Side-chain chemistry of a minibinder for an Enterococcus DUF2262 protein

How can a small protein grip a surface that mixes exposed strands, aromatic rings and acidic side chains? Covering nonpolar atoms releases water, but polar groups that lose their water need new partners. This is the problem that a site on a DUF2262 domain-containing protein from Enterococcus poses for a 74-residue minibinder.

Target sequence: MFTYDKDDEMYVVEIEGLTFCCEEIQNGSEATVKKLVEAYQNRFSNIVSFMLPELEEFYGNLTIDEVVKNLGKATINLDNNQVTYAEQTLDNTHIFCYEFDDNFNELYYFSIDG

Starting binder sequence: LKKLFEALEDSIRVARSERGGKVVVAAPASNGERFEFEFENKADATAFKAEVEAFRDENDFEATLEWLREKLAQ

Structure prediction before any mutation:
Amino acid sequence: MFTYDKDDEMYVVEIEGLTFCCEEIQNGSEATVKKLVEAYQNRFSNIVSFMLPELEEFYGNLTIDEVVKNLGKATINLDNNQVTYAEQTLDNTHIFCYEFDDNFNELYYFSIDG
Amino acid sequence: LKKLFEALEDSIRVARSERGGKVVVAAPASNGERFEFEFENKADATAFKAEVEAFRDENDFEATLEWLREKLAQ
Repeated sequence: MFTYDKDDEMYVVEIEGLTFCCEEIQNGSEATVKKLVEAYQNRFSNIVSFMLPELEEFYGNLTIDEVVKNLGKATINLDNNQVTYAEQTLDNTHIFCYEFDDNFNELYYFSIDG
Repeated sequence: LKKLFEALEDSIRVARSERGGKVVVAAPASNGERFEFEFENKADATAFKAEVEAFRDENDFEATLEWLREKLAQ
């Protein structure tokens, strides 16, 4: 399932429009990825709602549709449960980050960095 | 992925959230330290968030960590 990227020294998998990465594969990493894909898809609207207040404060009026269309691909780091949206298109100078726990049932520390 | 990890290395993010009628300003650092400050109102939290961002932008990673550690101890 994972492919090792020698240049980045990371194990990477792209699945269902998501990118997962980690420095080392642990026992159960593939099962974790499959579970997180399903959880992300199931909780996606909650994730957008979590981000929306800060995005509106930063960019002004936004609809859920505008966030969804511009969010781009999520990169999920299994080592620290951090999600980044480095390919977002609301602008060309920032990335979005947050942390999660409990299969995205807990979301923390949304930030717009750049 | 390399450019993403390089951008996040030696970084301190500053995040604001609302929880149960309170506002939290968090500064998760790339070294694993977590700094959380609770505020009774959004205006105070917004001012503090801006203060953290200003210090971070004018100082290196280690100086910002020490500053945050002192703020948390107050």

All structures and outcomes here are predictions, with no measured affinities behind them. Each design is compared with the parent sequence, meaning the best one so far. Target residues are labelled as such, and all others belong to the binder.

R34, on the binder's third strand, forms a salt bridge with target E99 and rests against target Y109. What does R34K do?

Result: The modelled interaction gets stronger, and R34K enters the parent sequence. Lysine keeps the same salt bridge and packing partner, so the contacts do not explain the gain.

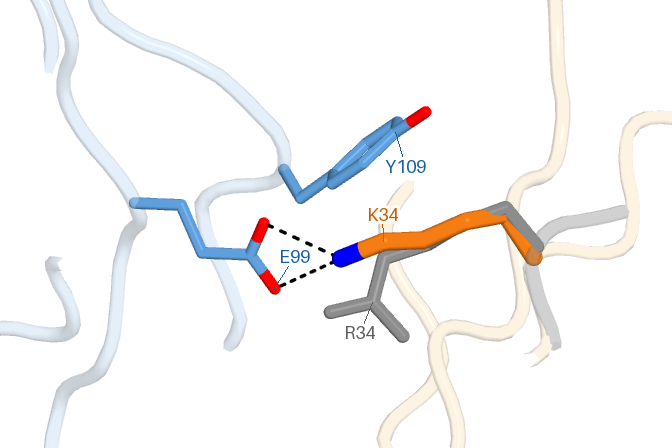
R34K beside target E99 and Y109, with the old side chain gray, the new one orange and target residues blue. Each close-up shows one of several predicted models, with close polar atoms joined by dashes; the text follows the consensus of the predictions, so the two can differ.

The loop residue R13 lies against target C97 and D113, pairs with target E99, and hydrogen-bonds to target S111 and the backbone of target Y109. E36, on the third strand, also hydrogen-bonds to that tyrosine. How does R13P with E36Q fare?

Result: The pair is expected to hurt greatly, and no reliable bound arrangement emerges. Proline restricts the backbone and cannot donate arginine's hydrogen bonds, though E36Q may also contribute.

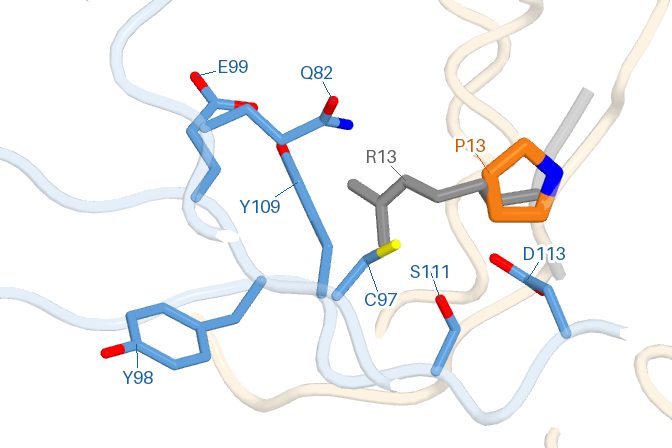
R13P with target C97, E99, Y109, S111 and D113.

L8, in the first helix, only grazes target Q82, T84 and I95. What if L8V accompanies R13E, which replaces a salt-bridge partner of target E99?

Result: This design is computed to be highly unfavorable, and its placement is uncertain. A negative charge near target E99 and D113 probably causes repulsion, but the effect of L8V cannot be separated out.

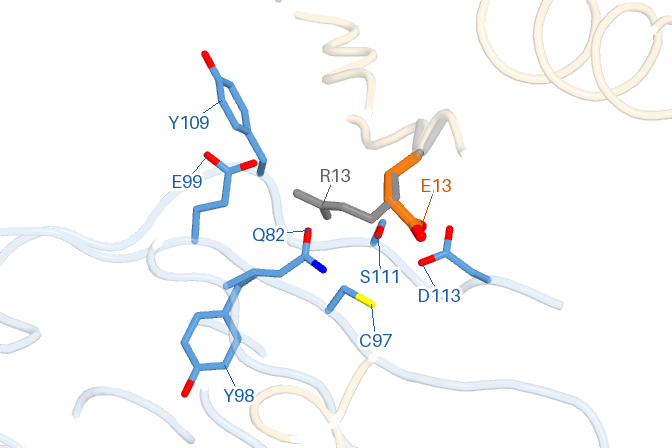
R13E laid onto the parent's pose, near target C97, E99, S111 and D113.

What happens with R13Y alone, which puts an aromatic ring where arginine meets target C97, E99, Y109, S111 and D113?

Result: The modelled interaction gets much weaker, with no dependable pose. Tyrosine is large and can hydrogen-bond, so the loss suggests that this spot needs arginine's charge or flexible reach.

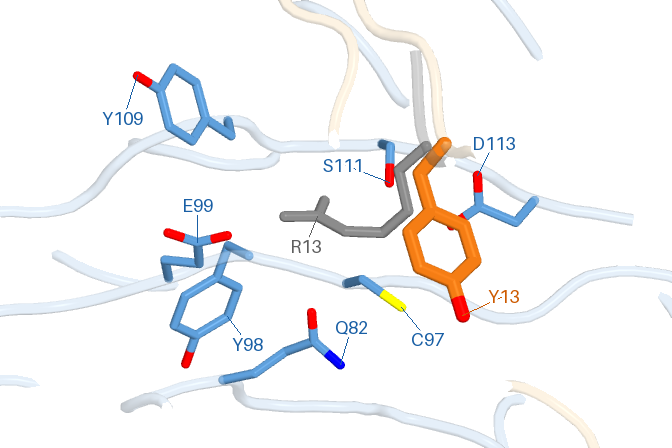
R13Y laid onto the parent's pose, among target C97, E99, Y109 and D113.

L1, at the binder's tip, packs against target V12, while the loop residue V14 brushes target S111 and D113. What follows from L1R with V14A?

Result: Together they are expected to hurt badly, leaving the binding geometry unresolved. Arginine may be a poor partner for the nonpolar valine, or trimming V14 may loosen the loop that carries R13.

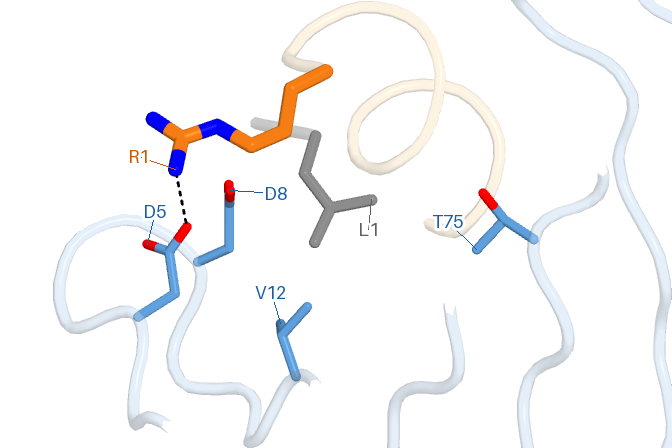
L1R with target D5, D8, V12 and T75.

E36 hydrogen-bonds to target Y109. What is the effect of E36N, which leaves a shorter, neutral polar side chain?

Result: The mutation is computed to be strongly unfavorable, and the binder cannot be placed with confidence. Asparagine may fall short of the tyrosine, and its amide is a weaker hydrogen-bond acceptor than a carboxylate.

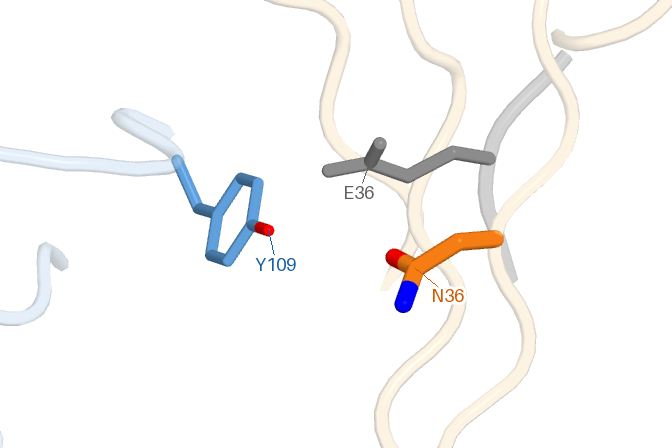
E36N beside target Y109.

F5, in the first helix, sits against target D8, M10 and C21. How does F5M compare?

Result: The modelled interaction is essentially unchanged, and the parent sequence keeps F5. Methionine still meets target D8 and M10 but loses target C21, while L1 leaves target V12. A flexible nonpolar chain apparently substitutes adequately for the ring.

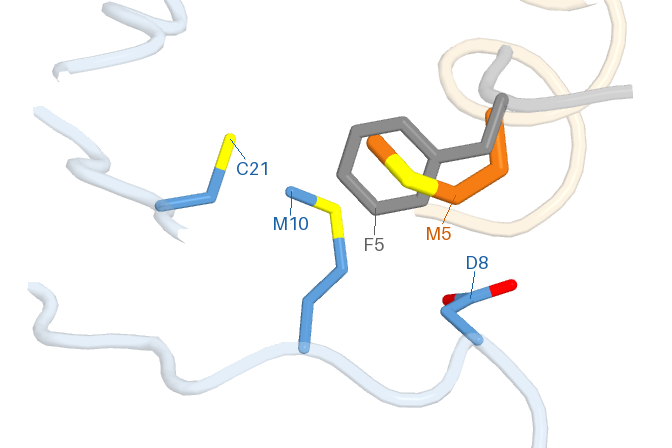
F5M with target D8, M10 and C21.

L8 lightly touches target Q82, T84 and I95, and V14 skims target S111 and D113. What do L8D and V14I do together?

Result: They are expected to hurt. D8 of the binder finds no steady partner, and I14 only grazes target S111. The binder shifts: F5 trades target D8 for target T84, L1 loses target V12, and L4 loses target T84. A charge replacing leucine may disturb how the helix sits, although neither mutation is tested alone.

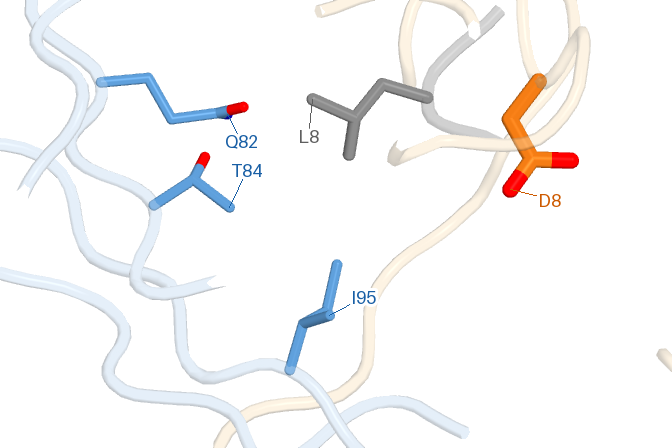
L8D near target Q82, T84 and I95.

What if E36I puts a branched hydrocarbon in place of the glutamate that hydrogen-bonds to target Y109?

Result: The modelled interaction becomes far weaker. Isoleucine makes only glancing contact with the tyrosine and cannot supply the hydrogen bond. Taken with E36N, this suggests a need for an acceptor with sufficient reach.

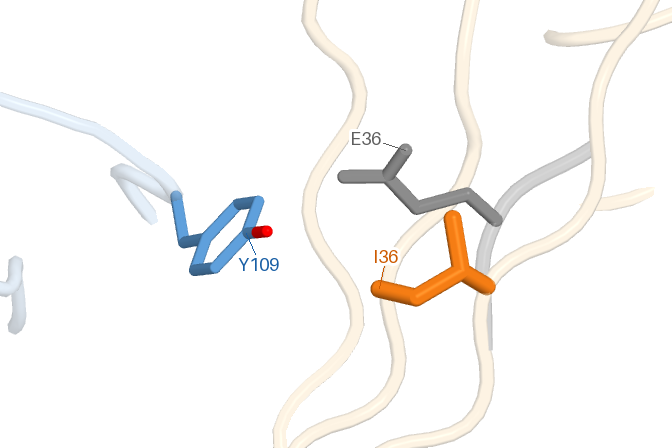
E36I beside target Y109.

L4, in the first helix, covers target T75, T84 and A86, while K34 pairs with target E99 and leans on target Y109. How does L4T with K34Y fare?

Result: The combination is computed to be very unfavorable and yields no trustworthy pose. Threonine offers less nonpolar surface and tyrosine cannot keep the salt bridge, so either could be responsible.

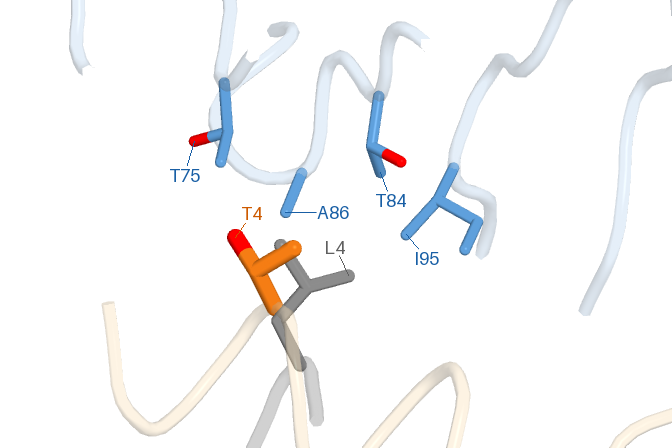
L4T with target T75, T84, A86 and I95.

F5 contacts target D8, M10 and C21, and R13 holds the polar network around target E99. What happens when F5M and R13Y are combined?

Result: This design is expected to hurt severely, with no clear docking position. Since F5M alone is about neutral and R13Y alone is very unfavorable, the tyrosine is the likely cause.

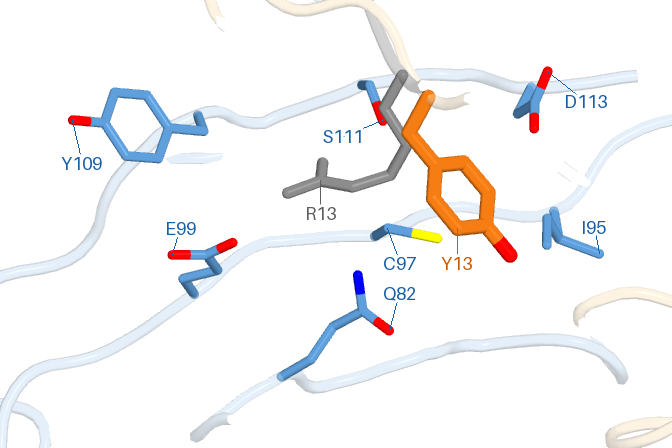
R13Y with target I95, C97, E99, Y109 and D113.

In the first helix, K2 just reaches target D8, and L4 lies on target T75, T84 and A86. What comes of K2R with L4Y?

Result: The modelled interaction weakens sharply. R2 forms a salt bridge with target D7, and Y4 packs against target T75 and T84. As the binder shifts, L1 gains target M10 and C21 and K3 gains target E87, but F5 loses target C21 and R16 loses its salt bridges to target E54 and E57. The bulkier ring may be moving the binder, with local gains failing to repay losses elsewhere.

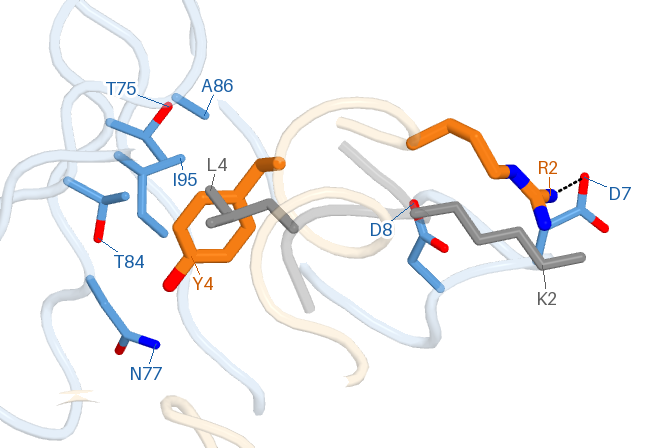
L4Y and K2R with target D7, D8, T75, T84 and A86.

R16, on the first strand, forms salt bridges with target E54 and E57. What if R16H is paired with K2R, at the lysine bordering target D8?

Result: These mutations are computed to be markedly unfavorable. R2 makes a backbone hydrogen bond with target D8, but H16 only brushes target E54, E57 and F110. Histidine is shorter and mostly uncharged, so the missing salt bridges are a plausible cause, though K2R is not tested alone.

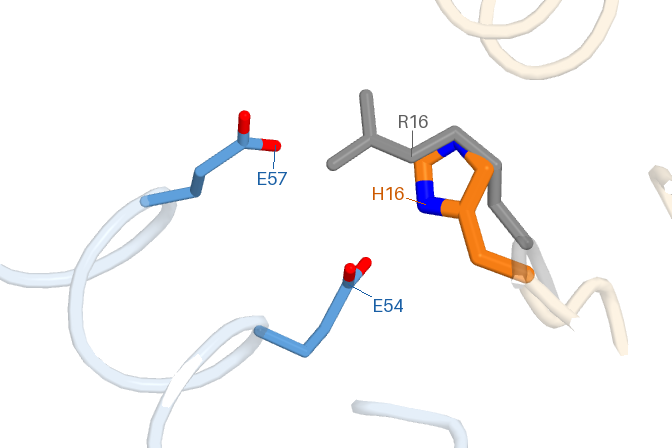
R16H with target E54 and E57.

A15, also on the first strand, rests against target Y109. What does the larger side chain of A15L do?

Result: It is expected to hurt greatly, and no convincing complex emerges. There is probably too little room for leucine where this strand approaches the target.

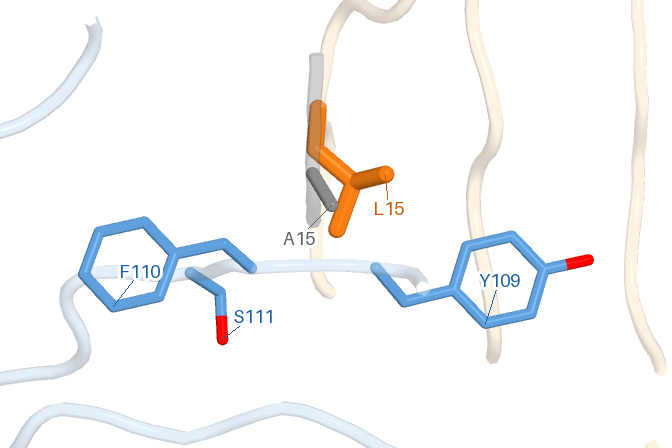
A15L with target Y109, F110 and S111.

R13 bonds with target E99, S111 and the backbone of target Y109, while P28, on the second strand, packs against that tyrosine. How does R13K with P28I compare?

Result: The modelled interaction gets weaker. I28 still meets target Y109, and K13 keeps target C97 and D113 while adding a hydrogen bond to target Q82. Arginine's salt bridge and hydrogen bonds are gone, suggesting that charge alone cannot replace its branched tip, although P28I may share the cost.

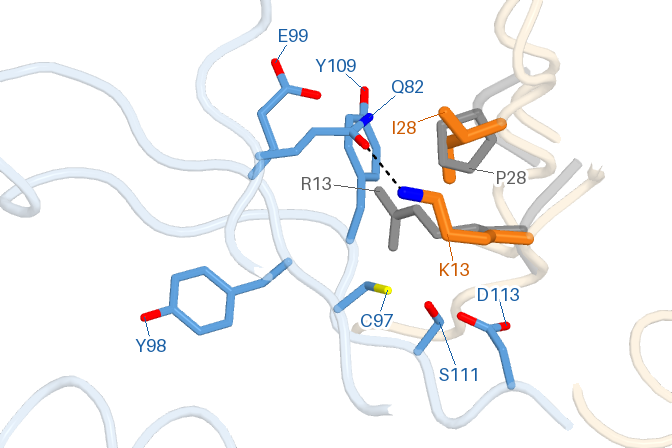
R13K and P28I with target Q82, C97, E99, Y109 and D113.

R16 pairs with target E54 and E57, while its strand neighbor S17 has no lasting target contact. What is the effect of R16K with S17Q?

Result: The pair is computed to be favorable, and both join the parent sequence. K16 preserves the salt bridges and also packs against target E54, while Q17 hydrogen-bonds to the backbone of target L107. Retained charge and glutamine's longer reach plausibly suit this edge, but their shares are unknown.

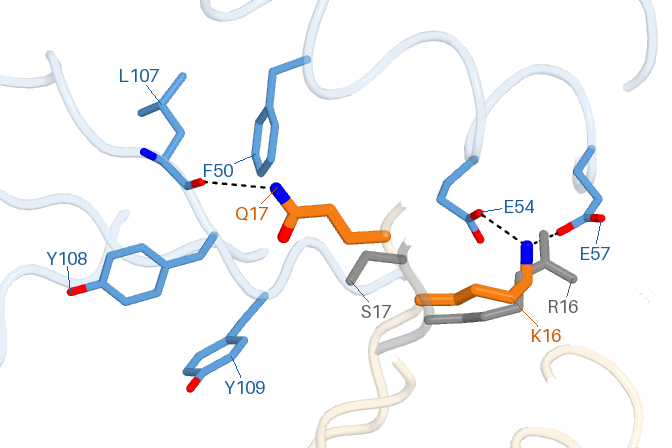
R16K and S17Q with target F50, E54, E57 and L107.

A15 now touches target Y109 and F110, and A26, on the second strand, lies against target Y109. What happens with A15S and A26G?

Result: They are expected to help, and both are kept. S15 retains alanine's packing partners, while G26 scarcely touches the tyrosine. Removing a methyl group might let the sheet settle better, but the contacts do not clearly explain the gain.

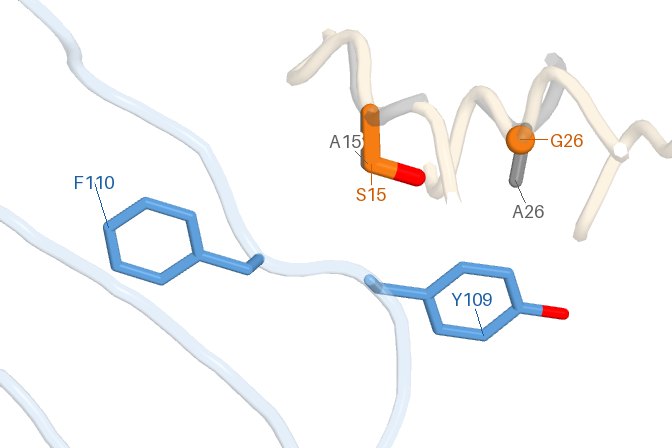
A15S and A26G with target Y109 and F110.

The best design overall carries A15S, R16K, S17Q, A26G and R34K. Its interface is predicted with confidence, and its modelled interaction is far stronger than that of the starting binder.

Final binder sequence: LKKLFEALEDSIRVSKQERGGKVVVGAPASNGEKFEFEFENKADATAFKAEVEAFRDENDFEATLEWLREKLAQ

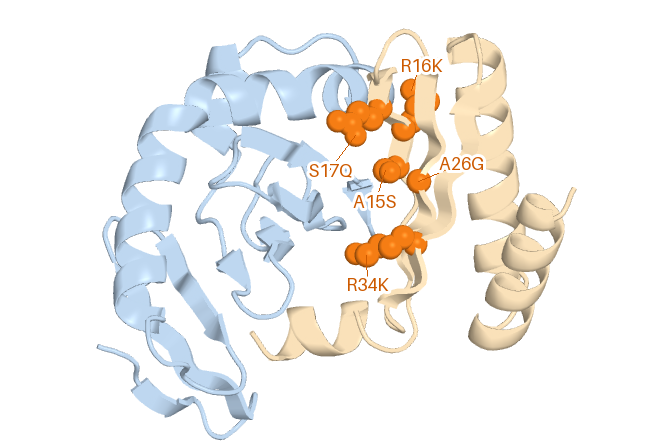
The whole final complex, with the target pale blue, the binder pale orange and side chains that differ from the start as orange spheres.

The predictions favor a binder that meets this target's acids with well-placed positive charges: arginine at 13 for the network around target E99 and S111, lysine at 34 for target E99, and lysine at 16 for target E54 and E57. K42, in the second helix, also pairs with target E57 in the best design. Around target Y109, they favor small residues at 15 and 26, proline at 28 and a hydrogen-bonding glutamate at 36, with glutamine at 17 reaching the nearby target backbone. Nonpolar side chains at 1, 4 and 5 cover target V12, T84 and M10, with methionine tolerated at 5.

The clearest things to avoid are tyrosine at 13, bulk at 15, and a shorter or nonpolar residue at 36. Designs with paired mutations also argue, less directly, against other replacements for R13, charges at 1 or 8, threonine or tyrosine at 4, and loss of the positive charge at 16 or 34.